The binder covered a surface of a bacterial VOC family protein made of several strands and their adjoining loops, where aromatic side chains lay among polar and charged ones. The binder was an antibody Fv, with residues numbered sequentially along each chain rather than by an antibody scheme. All structures and binding effects described here were predicted, and none was measured.

Target sequence: MACDRIDHIAIPVSDVAQAVSWYRQQFRCAVTYEDATWAMLEFANLRLAFVLPEQHPPHIAFRHPQAATFGPLKTHRDGTRSCYTSDIAGNVIEMLQDEPVN

Starting design: VH: QVQLVQSGAEVRKPGASVTVSCKTSGYTFTKYYIVWVRQAPGQGLEWMGVINPKKGETYFAQKFKGRVTLTRDTSTSTVFMELSSLRSDDTAIYYCARTLQGPDSPSDILIFEFWGQGTLVTVSS VL: DIVMTQSPLSLPVTPGEAASISCRSSQSLESIEVRNALDWYLQKPGQSPQLLIYLASRRATGVPHRFSGSGSGTEFTLKISRVEAEDVGVYYCMQSLDDPTFGQGTKVEIK

Co-folded model of the target and the binder:
């Protein structure tokens, strides 16, 4: 059975650079993106993102072949297409249109 | 140290075009957006548009669509703003600014972290 | 476009006093995907604008702790706990939930 994919988990931090430094000291992972408000770390099995909760909610991002069924897709400045919604329990989730890497 | 250094003051007649350059240094040019903001004499700030310096993609405020062009030269880390069909009410100081986030961020918020020194463009008949 | 309305537009202050500037947006600056898309800039006399506060409450690098920002939704406030002479200039709020727009500015002067 082929399961669907979780694209990333975004957890809240108060200081992105500090969090990146701490995780890089504890774990072998690659930093694929970092600025003052956002970071993405590549692990063997998952991508872990850091957000400032003042900018962006903590969330889990799923890849979905029919992401548009959850709401209108927004094309982000990085070229990805997704929408944000809440699950039945009120957790914020991102539905990424399942597209090949550019 | 991040710096944005703009070209010097310009004087033009109505109907002409002007180009202002914004040379960046102290960071990786392609990692962050460059925006343009203007300020007419004694007035507030008005955003004009944004360029993705990595891909060259642009997006403009509706007011300026058709009159403003943003380009970049990655070999010199420079952005160029051209405003055409100039009118007297285009007299302003034009600023470039670098954002805190860049094109590889999933965030669409724009925060103008570093600013150029400004370029006075005077349009008079 | 989202309209940003600042008050007061002119704010004469005595050094050492607190100052407060409000900024109101024509619609909420919060969505399911975006929080607090509100920043504050200071333009000192004869200078370019400089970033003071971003994401409503975070101080930019090198900004003194006497500056603080708060608010959410449609109502935002910049406070200066003890105004110093170097704080004179025009303060602008800006939203970037949509195409960026600035408030009209609040001119802070020493009286």
């Amino acid at each position: 059975m082929a399961c669907d994919r979780i694209d990333h988990i975004a957890i809240p931090v108060s200081d992105v650079a500090q969090a990146v430094s701490w995780y890089r000291q504890q774990f072998r992972c690659a930093v694929t993106y970092e600025d003052a408000t956002w970071a993405m770390l590549e692990f063997a099995n998952l991508r872990l993102a850091f957000v400032l909760p003042e900018q962006h909610p903590p969330h889990i991002a799923f890849r979905h072949p029919q992401a548009a069924t959850f709401g209108p897709l927004k094309t982000h400045r990085d070229g990805t297409r997704s929408c944000y919604t809440s699950d039945i329990a009120g957790n914020v989730i991102e539905m990424l249109q399942d597209e090949p890497v550019n | 140290q991040v710096q944005l250094v703009q070209s010097g003051a310009e004087v033009r007649k109505p109907g002409a075009s002007v180009t202002v350059s914004c040379k960046t240094s102290g960071y990786t040019f392609t990692k962050y957006y460059i925006v343009w903001v203007r300020q007419a004499p004694g007035q507030g700030l008005e955003w004009m548009g944004v360029i993705n310096p990595k891909k060259g993609e642009t997006y403009f405020a509706q007011k300026f669509k058709g009159r403003v062009t943003l380009t970049r030269d990655t070999s010199t880390s420079t952005v160029f703003m051209e405003l055409s069909s100039l009118r007297s009410d285009d007299t302003a100081i034009y600023y470039c600014a670098r954002t805190l986030q860049g094109p590889d961020s999933p965030s669409d918020i724009l925060i103008f972290e570093f600013w150029g020194q400004g370029t006075l463009v005077t349009v008079s008949s | 476009d989202i309209v940003m309305t600042q008050s007061p537009l002119s704010l004469p202050v005595t050094p050492g006093e607190a100052a407060s500037i409000s900024c109101r947006s024509s619609q909420s600056l919060e969505s399911i995907e975006v929080r607090n898309a509100l920043d504050w800039y200071l333009q000192k006399p004869g200078q370019s604008p400089q970033l003071l506060i971003y994401l409503a409450s975070r101080r930019a690098t090198g900004v003194p702790h006497r500056f603080s920002g708060s608010g959410s939704g449609t109502e935002f406030t910049l406070k200066i706990s003890r105004v110093e002479a170097e704080d004179v200039g025009v303060y602008y709020c800006m939203q970037s939930l949509d195409d960026p727009t600035f408030g009209q500015g609040t001119k802070v002067e020493i009286k």

At the start, CDR-H3 lay against target Y33, A36, T37 and W38, hydrogen-bonded to target Q55, and reached target K74 and R77. CDR-L1 met the target's Q55 to P57 loop along with its K74, Y84 and T85, while CDR-L2 touched target S14, L52, E54 and Q55. Each variant was made from the best design so far and compared with it.

## Variant 1: light A56->V

Light A56->V left the modelled interaction about the same and was not kept. Neither alanine nor valine at this CDR-L2 position made steady contact with the target, so the extra hydrophobic bulk apparently had nothing to cover. New contacts in CDR-H3, including a backbone hydrogen bond from heavy G102 to target Y33, brought no net benefit.

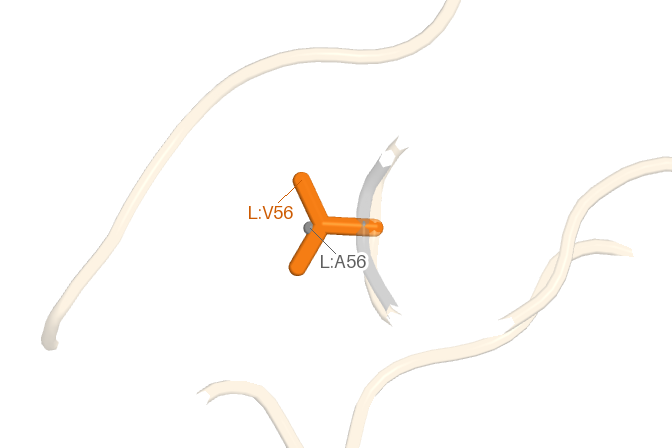
Light A56->V is shown with the old side chain gray and the new one orange; target residues, blue in close-ups, are too distant to appear here. Dashes in these pictures mark polar contacts in a single prediction; the text follows the consensus of the predictions, so the two can differ.

## Variant 2: light R58->Y

With light R58->Y, the modelled interaction got weaker, and the starting design stayed. This CDR-L2 arginine had rested against target L52 and E54, forming a salt bridge with E54 and a hydrogen bond to the backbone of target S14. Tyrosine kept the packing, but lost the S14 bond and replaced the salt bridge with a hydrogen bond. Either those losses or the rigid ring could have been responsible.

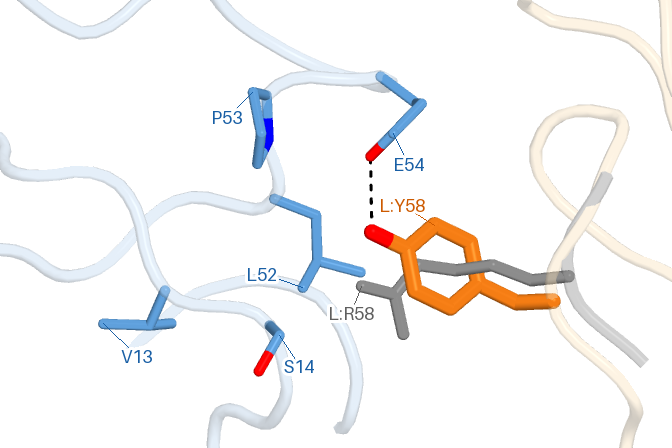
Light R58->Y is shown with target S14, L52, P53 and E54.

## Variant 3: light R58->L

Light R58->L made no clear difference to the modelled interaction and was set aside. Leucine touched only target E54, giving up the arginine's polar bonds, while heavy G102 again bonded to target Y33. Since leucine was tolerated, the missing salt bridge alone hardly explained the tyrosine result. A poor fit of the aromatic ring seemed more plausible.

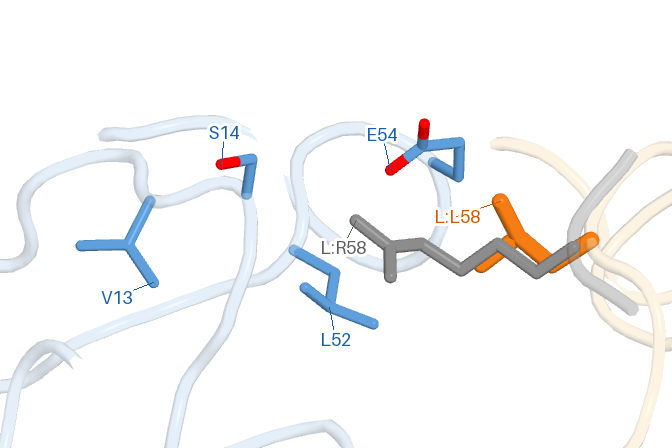
Light R58->L is shown beside target V13, S14, L52 and E54.

## Variant 4: heavy Q101->V + D108->Y

The modelled interaction weakened with heavy Q101->V + D108->Y, and both CDR-H3 substitutions were dropped. Valine lost the glutamine's hydrogen bond to target Q55 and only grazed target D35 and T37. The aspartate had formed a salt bridge with target K74 and hydrogen bonds with target R77; tyrosine instead lay along target K74 to H76, bonding to T75 and H76. The new contacts apparently did not repay the polar ones lost, though neither substitution could be blamed alone.

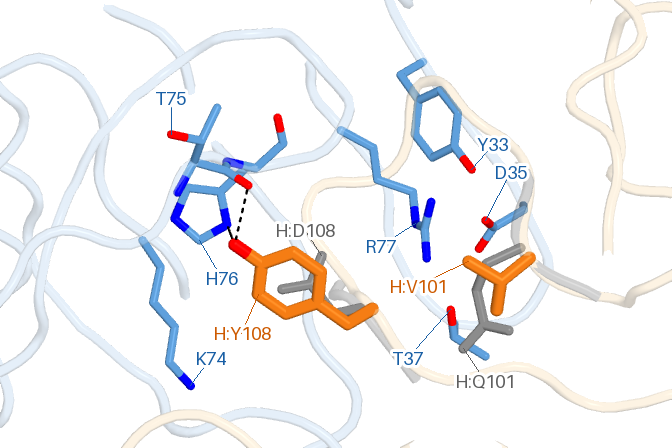
Heavy Q101->V + D108->Y is shown with target D35, T37 and K74 to R77.

## Variant 5: heavy S105->N + P106->R

Heavy S105->N + P106->R made the modelled interaction stronger, and this became the best design so far. In the middle of CDR-H3, serine had simply rested on target Y33, and proline on target W38. Asparagine fitted against target Y33, D35 and W38 and hydrogen-bonded to target D35, T37 and Q55. Arginine kept the W38 contact while adding salt bridges to target D78 and E94 and a hydrogen bond to target T80.

Both plausibly suited their surroundings: an amide can donate and accept hydrogen bonds, and a long cationic side chain can run past an aromatic ring to reach acids. Heavy K31 and G102 also gained hydrogen bonds, to target E34 and Y33 respectively. The gain belonged to the pair, since neither was introduced alone.

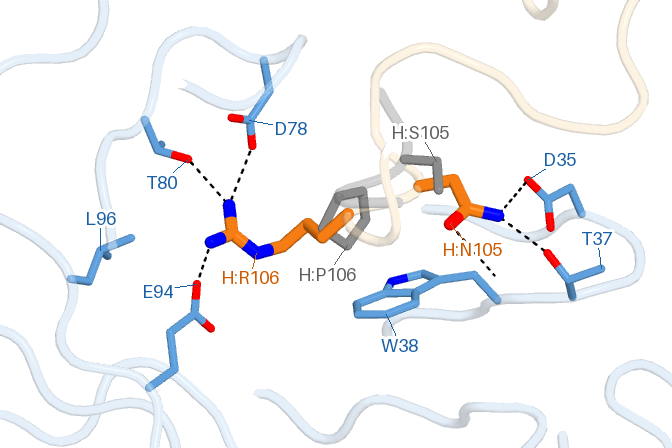
Heavy S105->N + P106->R is shown among target D35, T37, W38, D78, T80 and E94.

## Variant 6: heavy Q101->S + light L55->F

Combining heavy Q101->S + light L55->F gave a weaker modelled interaction, so neither was retained. Heavy Q101 by now only brushed the target, as did serine, which no longer reached target Q55. In CDR-L2, phenylalanine extended the leucine's contact with Q55 to target T37, L52 and E54. Meanwhile, heavy N105 lost its packing with target D35, and heavy I109 with Q55. The ring may have crowded CDR-H3, but its effect was not separated from the serine's.

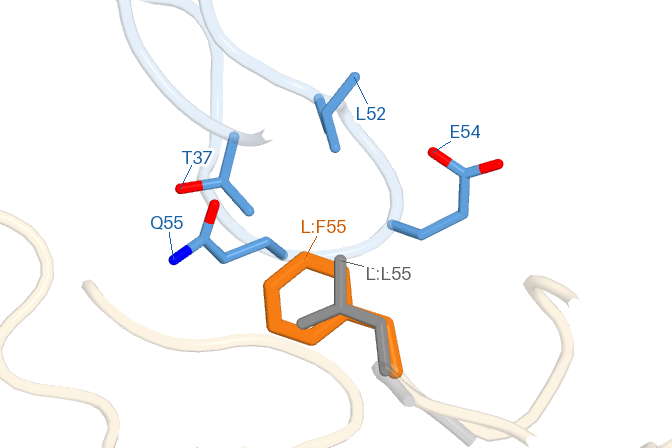
Light L55->F is shown with target T37, L52, E54 and Q55.

## Variant 7: light R35->E

Light R35->E weakened the modelled interaction and was discarded. The CDR-L1 arginine had stretched along target E54, Q55 and P57, with a hydrogen bond between its backbone and that of Q55. Glutamate retained only the E54 contact. Placing an acid beside another acid probably disfavored the close approach that the backbone bond required.

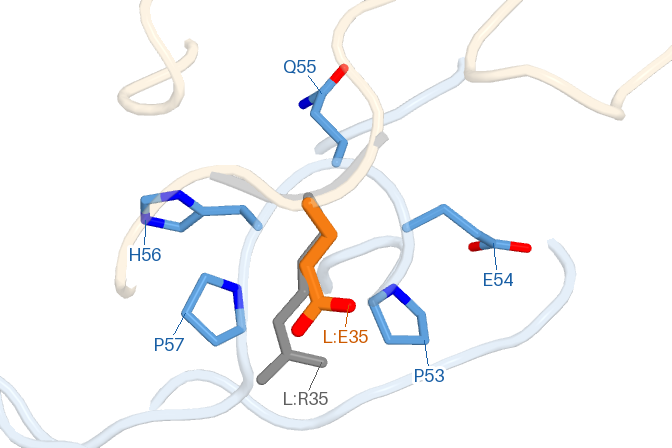
Light R35->E is shown alongside target P53 to P57.

## Variant 8: heavy D104->S

The modelled interaction held steady with heavy D104->S, which was not carried forward. Aspartate and serine both leaned on target Y33 from CDR-H3, and no other contact changed. The negative charge therefore seemed to contribute little here.

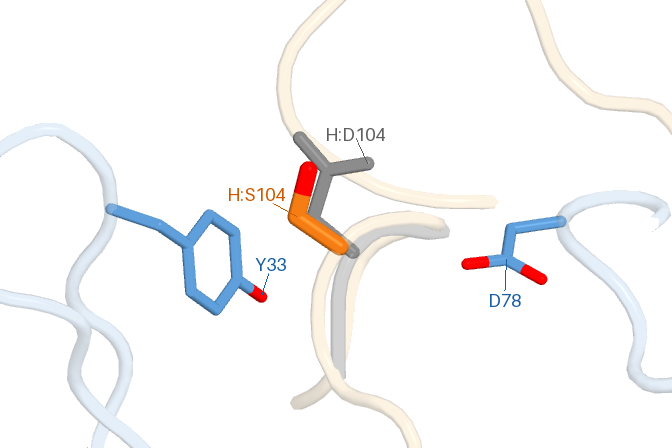
Heavy D104->S is shown near target Y33 and D78.

## Variant 9: heavy G102->P

After heavy G102->P, the modelled interaction was much weaker, and glycine stayed. Its backbone had hydrogen-bonded to target Y33, whereas proline merely pressed against target Y33 and D35. The surroundings shifted too: some hydrogen bonds appeared, but heavy K31 lost its bond to target E34, and heavy L100 and N105 lost some packing. Proline lacks a backbone NH and restricts backbone angles, so it probably disturbed the shape of CDR-H3.

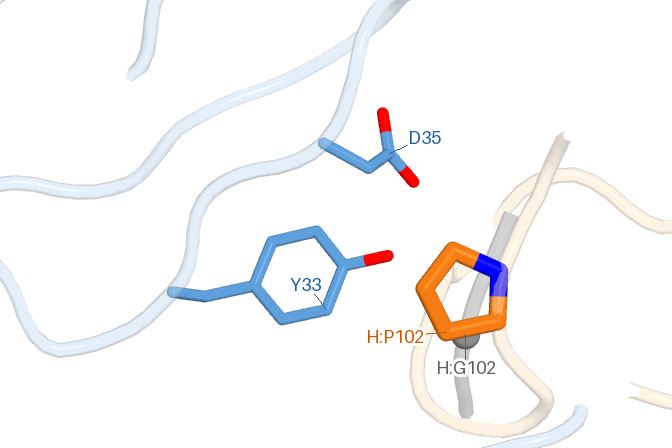
Heavy G102->P is shown with target Y33 and D35.

## Variant 10: heavy L100->F

Heavy L100->F left the modelled interaction essentially unchanged, so leucine remained. Both side chains lay against target A36 and T37 near the start of CDR-H3. The larger ring found no additional partner, suggesting that leucine already covered this small patch adequately.

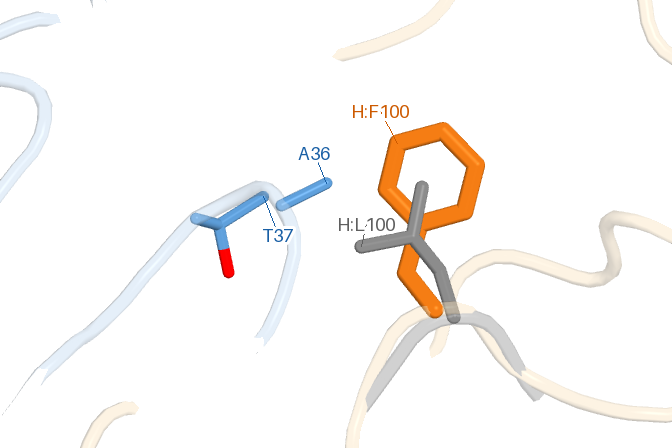
Heavy L100->F is shown next to target A36 and T37.

## Variant 11: heavy P103->Q + S107->L

With heavy P103->Q + S107->L, the modelled interaction stayed level, and neither was adopted. Heavy position 103 was at the fringe of the interface with either residue. Leucine gave up the serine's hydrogen bond to target Q55, but sat against target Q55 and H56 and bonded through its backbone to target R77. Gains and losses here and elsewhere in CDR-H3 may have cancelled.

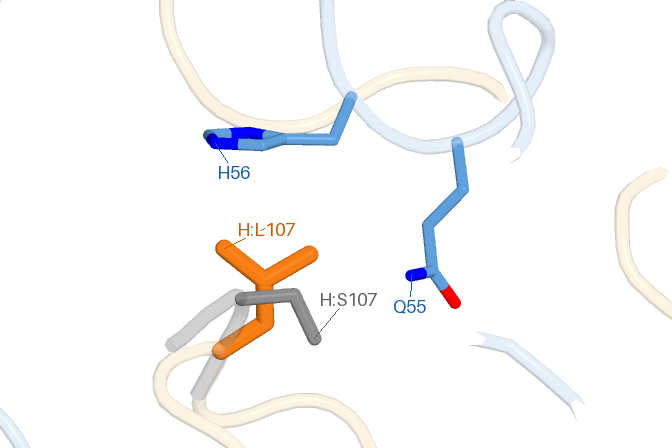
Heavy S107->L is shown with target Q55 and H56.

## Variant 12: light R58->L

Light R58->L, now in the design carrying heavy N105 and R106, again had little effect on the modelled interaction and was not kept. Leucine touched target E54 but lost the salt bridge to it, along with the contacts to target S14 and L52. Nothing was gained elsewhere this time, supporting the inference that the arginine's bonds were dispensable.

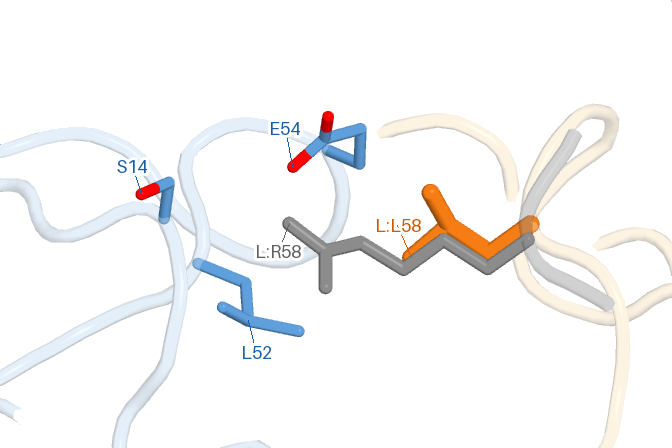
Light R58->L is shown with target S14, L52 and E54.

## Variant 13: heavy I109->T

The modelled interaction got stronger with heavy I109->T, which joined the best design so far. Isoleucine had offered target Q55 only nonpolar contact from CDR-H3. Threonine hydrogen-bonded to Q55 and, through its backbone, to target R77, while heavy R106 gained contact with target H8. Threonine keeps a branched shape but adds a hydroxyl, which likely made it a better partner for the glutamine's amide.

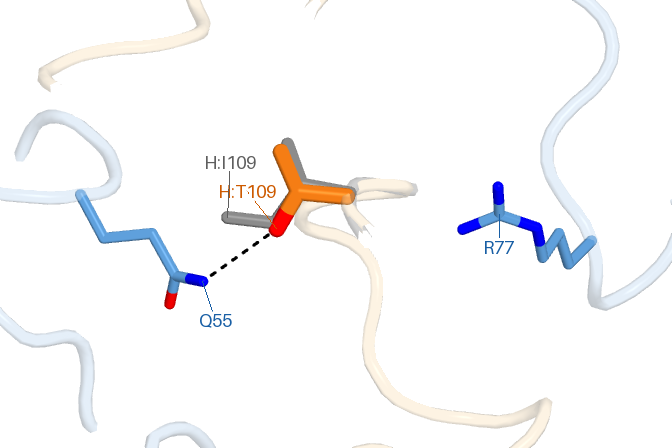
Heavy I109->T is shown with target Q55 and R77.

## Variant 14: light E33->A

Light E33->A produced a comparable modelled interaction, and glutamate was retained. Alanine lost the salt bridge to target K74 but preserved this CDR-L1 position's backbone hydrogen bond to target H56 and its contact with target Y84. The charge may have mattered little because heavy D108 also paired with K74.

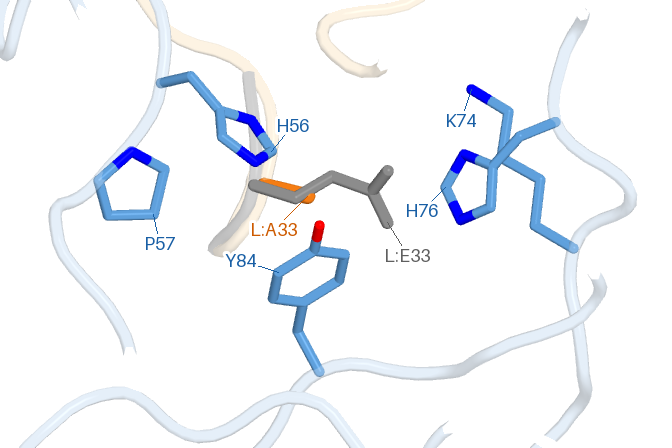
Light E33->A is shown among target H56, P57, K74, H76 and Y84.

## Variant 15: heavy D104->G

Heavy D104->G strengthened the modelled interaction and was carried forward. Aspartate had rested on target Y33, while glycine only skimmed target Y33 and W38, so the contacts did not explain the gain. Serine had earlier removed the charge without benefit. Glycine's backbone freedom, or its lack of a side chain, may instead have let CDR-H3 settle with less strain.

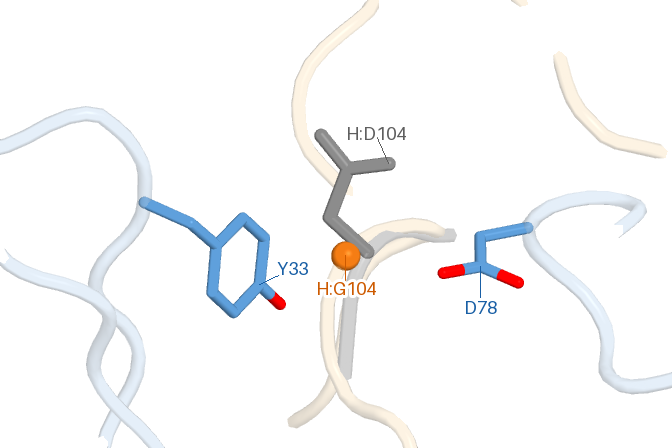
Heavy D104->G is shown near target Y33 and D78.

## Variant 16: heavy N105->I

Heavy N105->I made the modelled interaction far weaker and was rejected. Asparagine had nestled against target Y33, D35 and W38 and hydrogen-bonded to target D35 and T37; isoleucine kept only the W38 contact. Heavy S107, light R35 and light N36 also lost hydrogen bonds to the target's P53 to Q55 stretch. Heavy R106 gained a salt bridge to target D7 but came near the like charge of target R47. These wider changes suggested that the asparagine's amide helped position the binder.

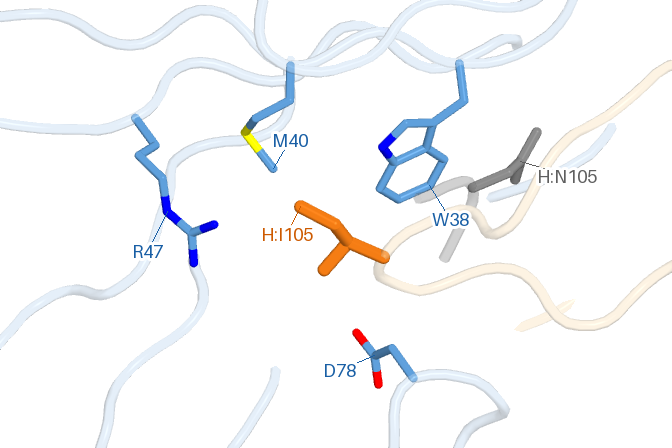
Heavy N105->I is shown with target W38, M40, R47 and D78, with the old binder superimposed on the new pose.

## The resulting design

The best design overall was variant 15, carrying heavy D104->G + S105->N + P106->R + I109->T, all in CDR-H3. Its modelled interaction was far stronger than the starting design's, although confidence in the predicted interface was moderate.

Final design: VH: QVQLVQSGAEVRKPGASVTVSCKTSGYTFTKYYIVWVRQAPGQGLEWMGVINPKKGETYFAQKFKGRVTLTRDTSTSTVFMELSSLRSDDTAIYYCARTLQGPGNRSDTLIFEFWGQGTLVTVSS VL: DIVMTQSPLSLPVTPGEAASISCRSSQSLESIEVRNALDWYLQKPGQSPQLLIYLASRRATGVPHRFSGSGSGTEFTLKISRVEAEDVGVYYCMQSLDDPTFGQGTKVEIK

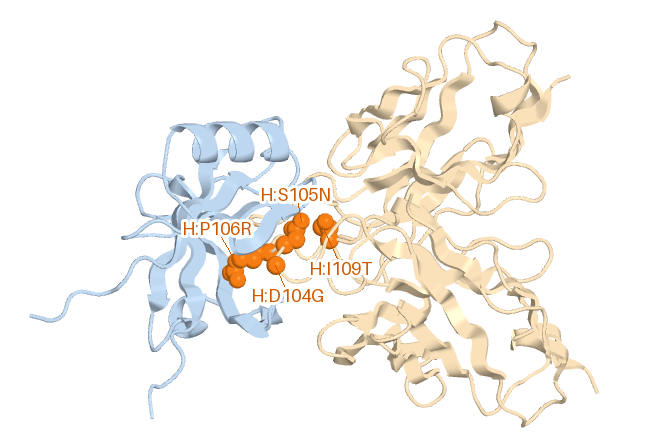
The whole final complex is shown with the target pale blue, the binder pale orange and the side chains that differ from the start as orange spheres.

## What the predictions favored

The predictions favored a CDR-H3 that met the target's polar groups with matching ones. That meant an amide at heavy 105 for target D35 and T37, together with a long positive side chain at heavy 106 for target W38, D78 and E94. A small hydroxyl side chain at heavy 109 suited target Q55, and glycine was preferred at heavy 102 and 104. They also supported keeping light R35 along the target's E54 to P57 loop and, less certainly, heavy D108 against target K74 and R77.

The salt bridges from light E33 and R58 each appeared dispensable, and extra bulk at heavy 100 or light 56 brought no predicted gain. The clearest things to avoid were proline at heavy 102 and hydrophobic isoleucine at heavy 105, followed by glutamate at light 35 and tyrosine at light 58. Aromatic rings at heavy 108 and light 55 were also disfavored, though each was tried only alongside a substitution of heavy Q101.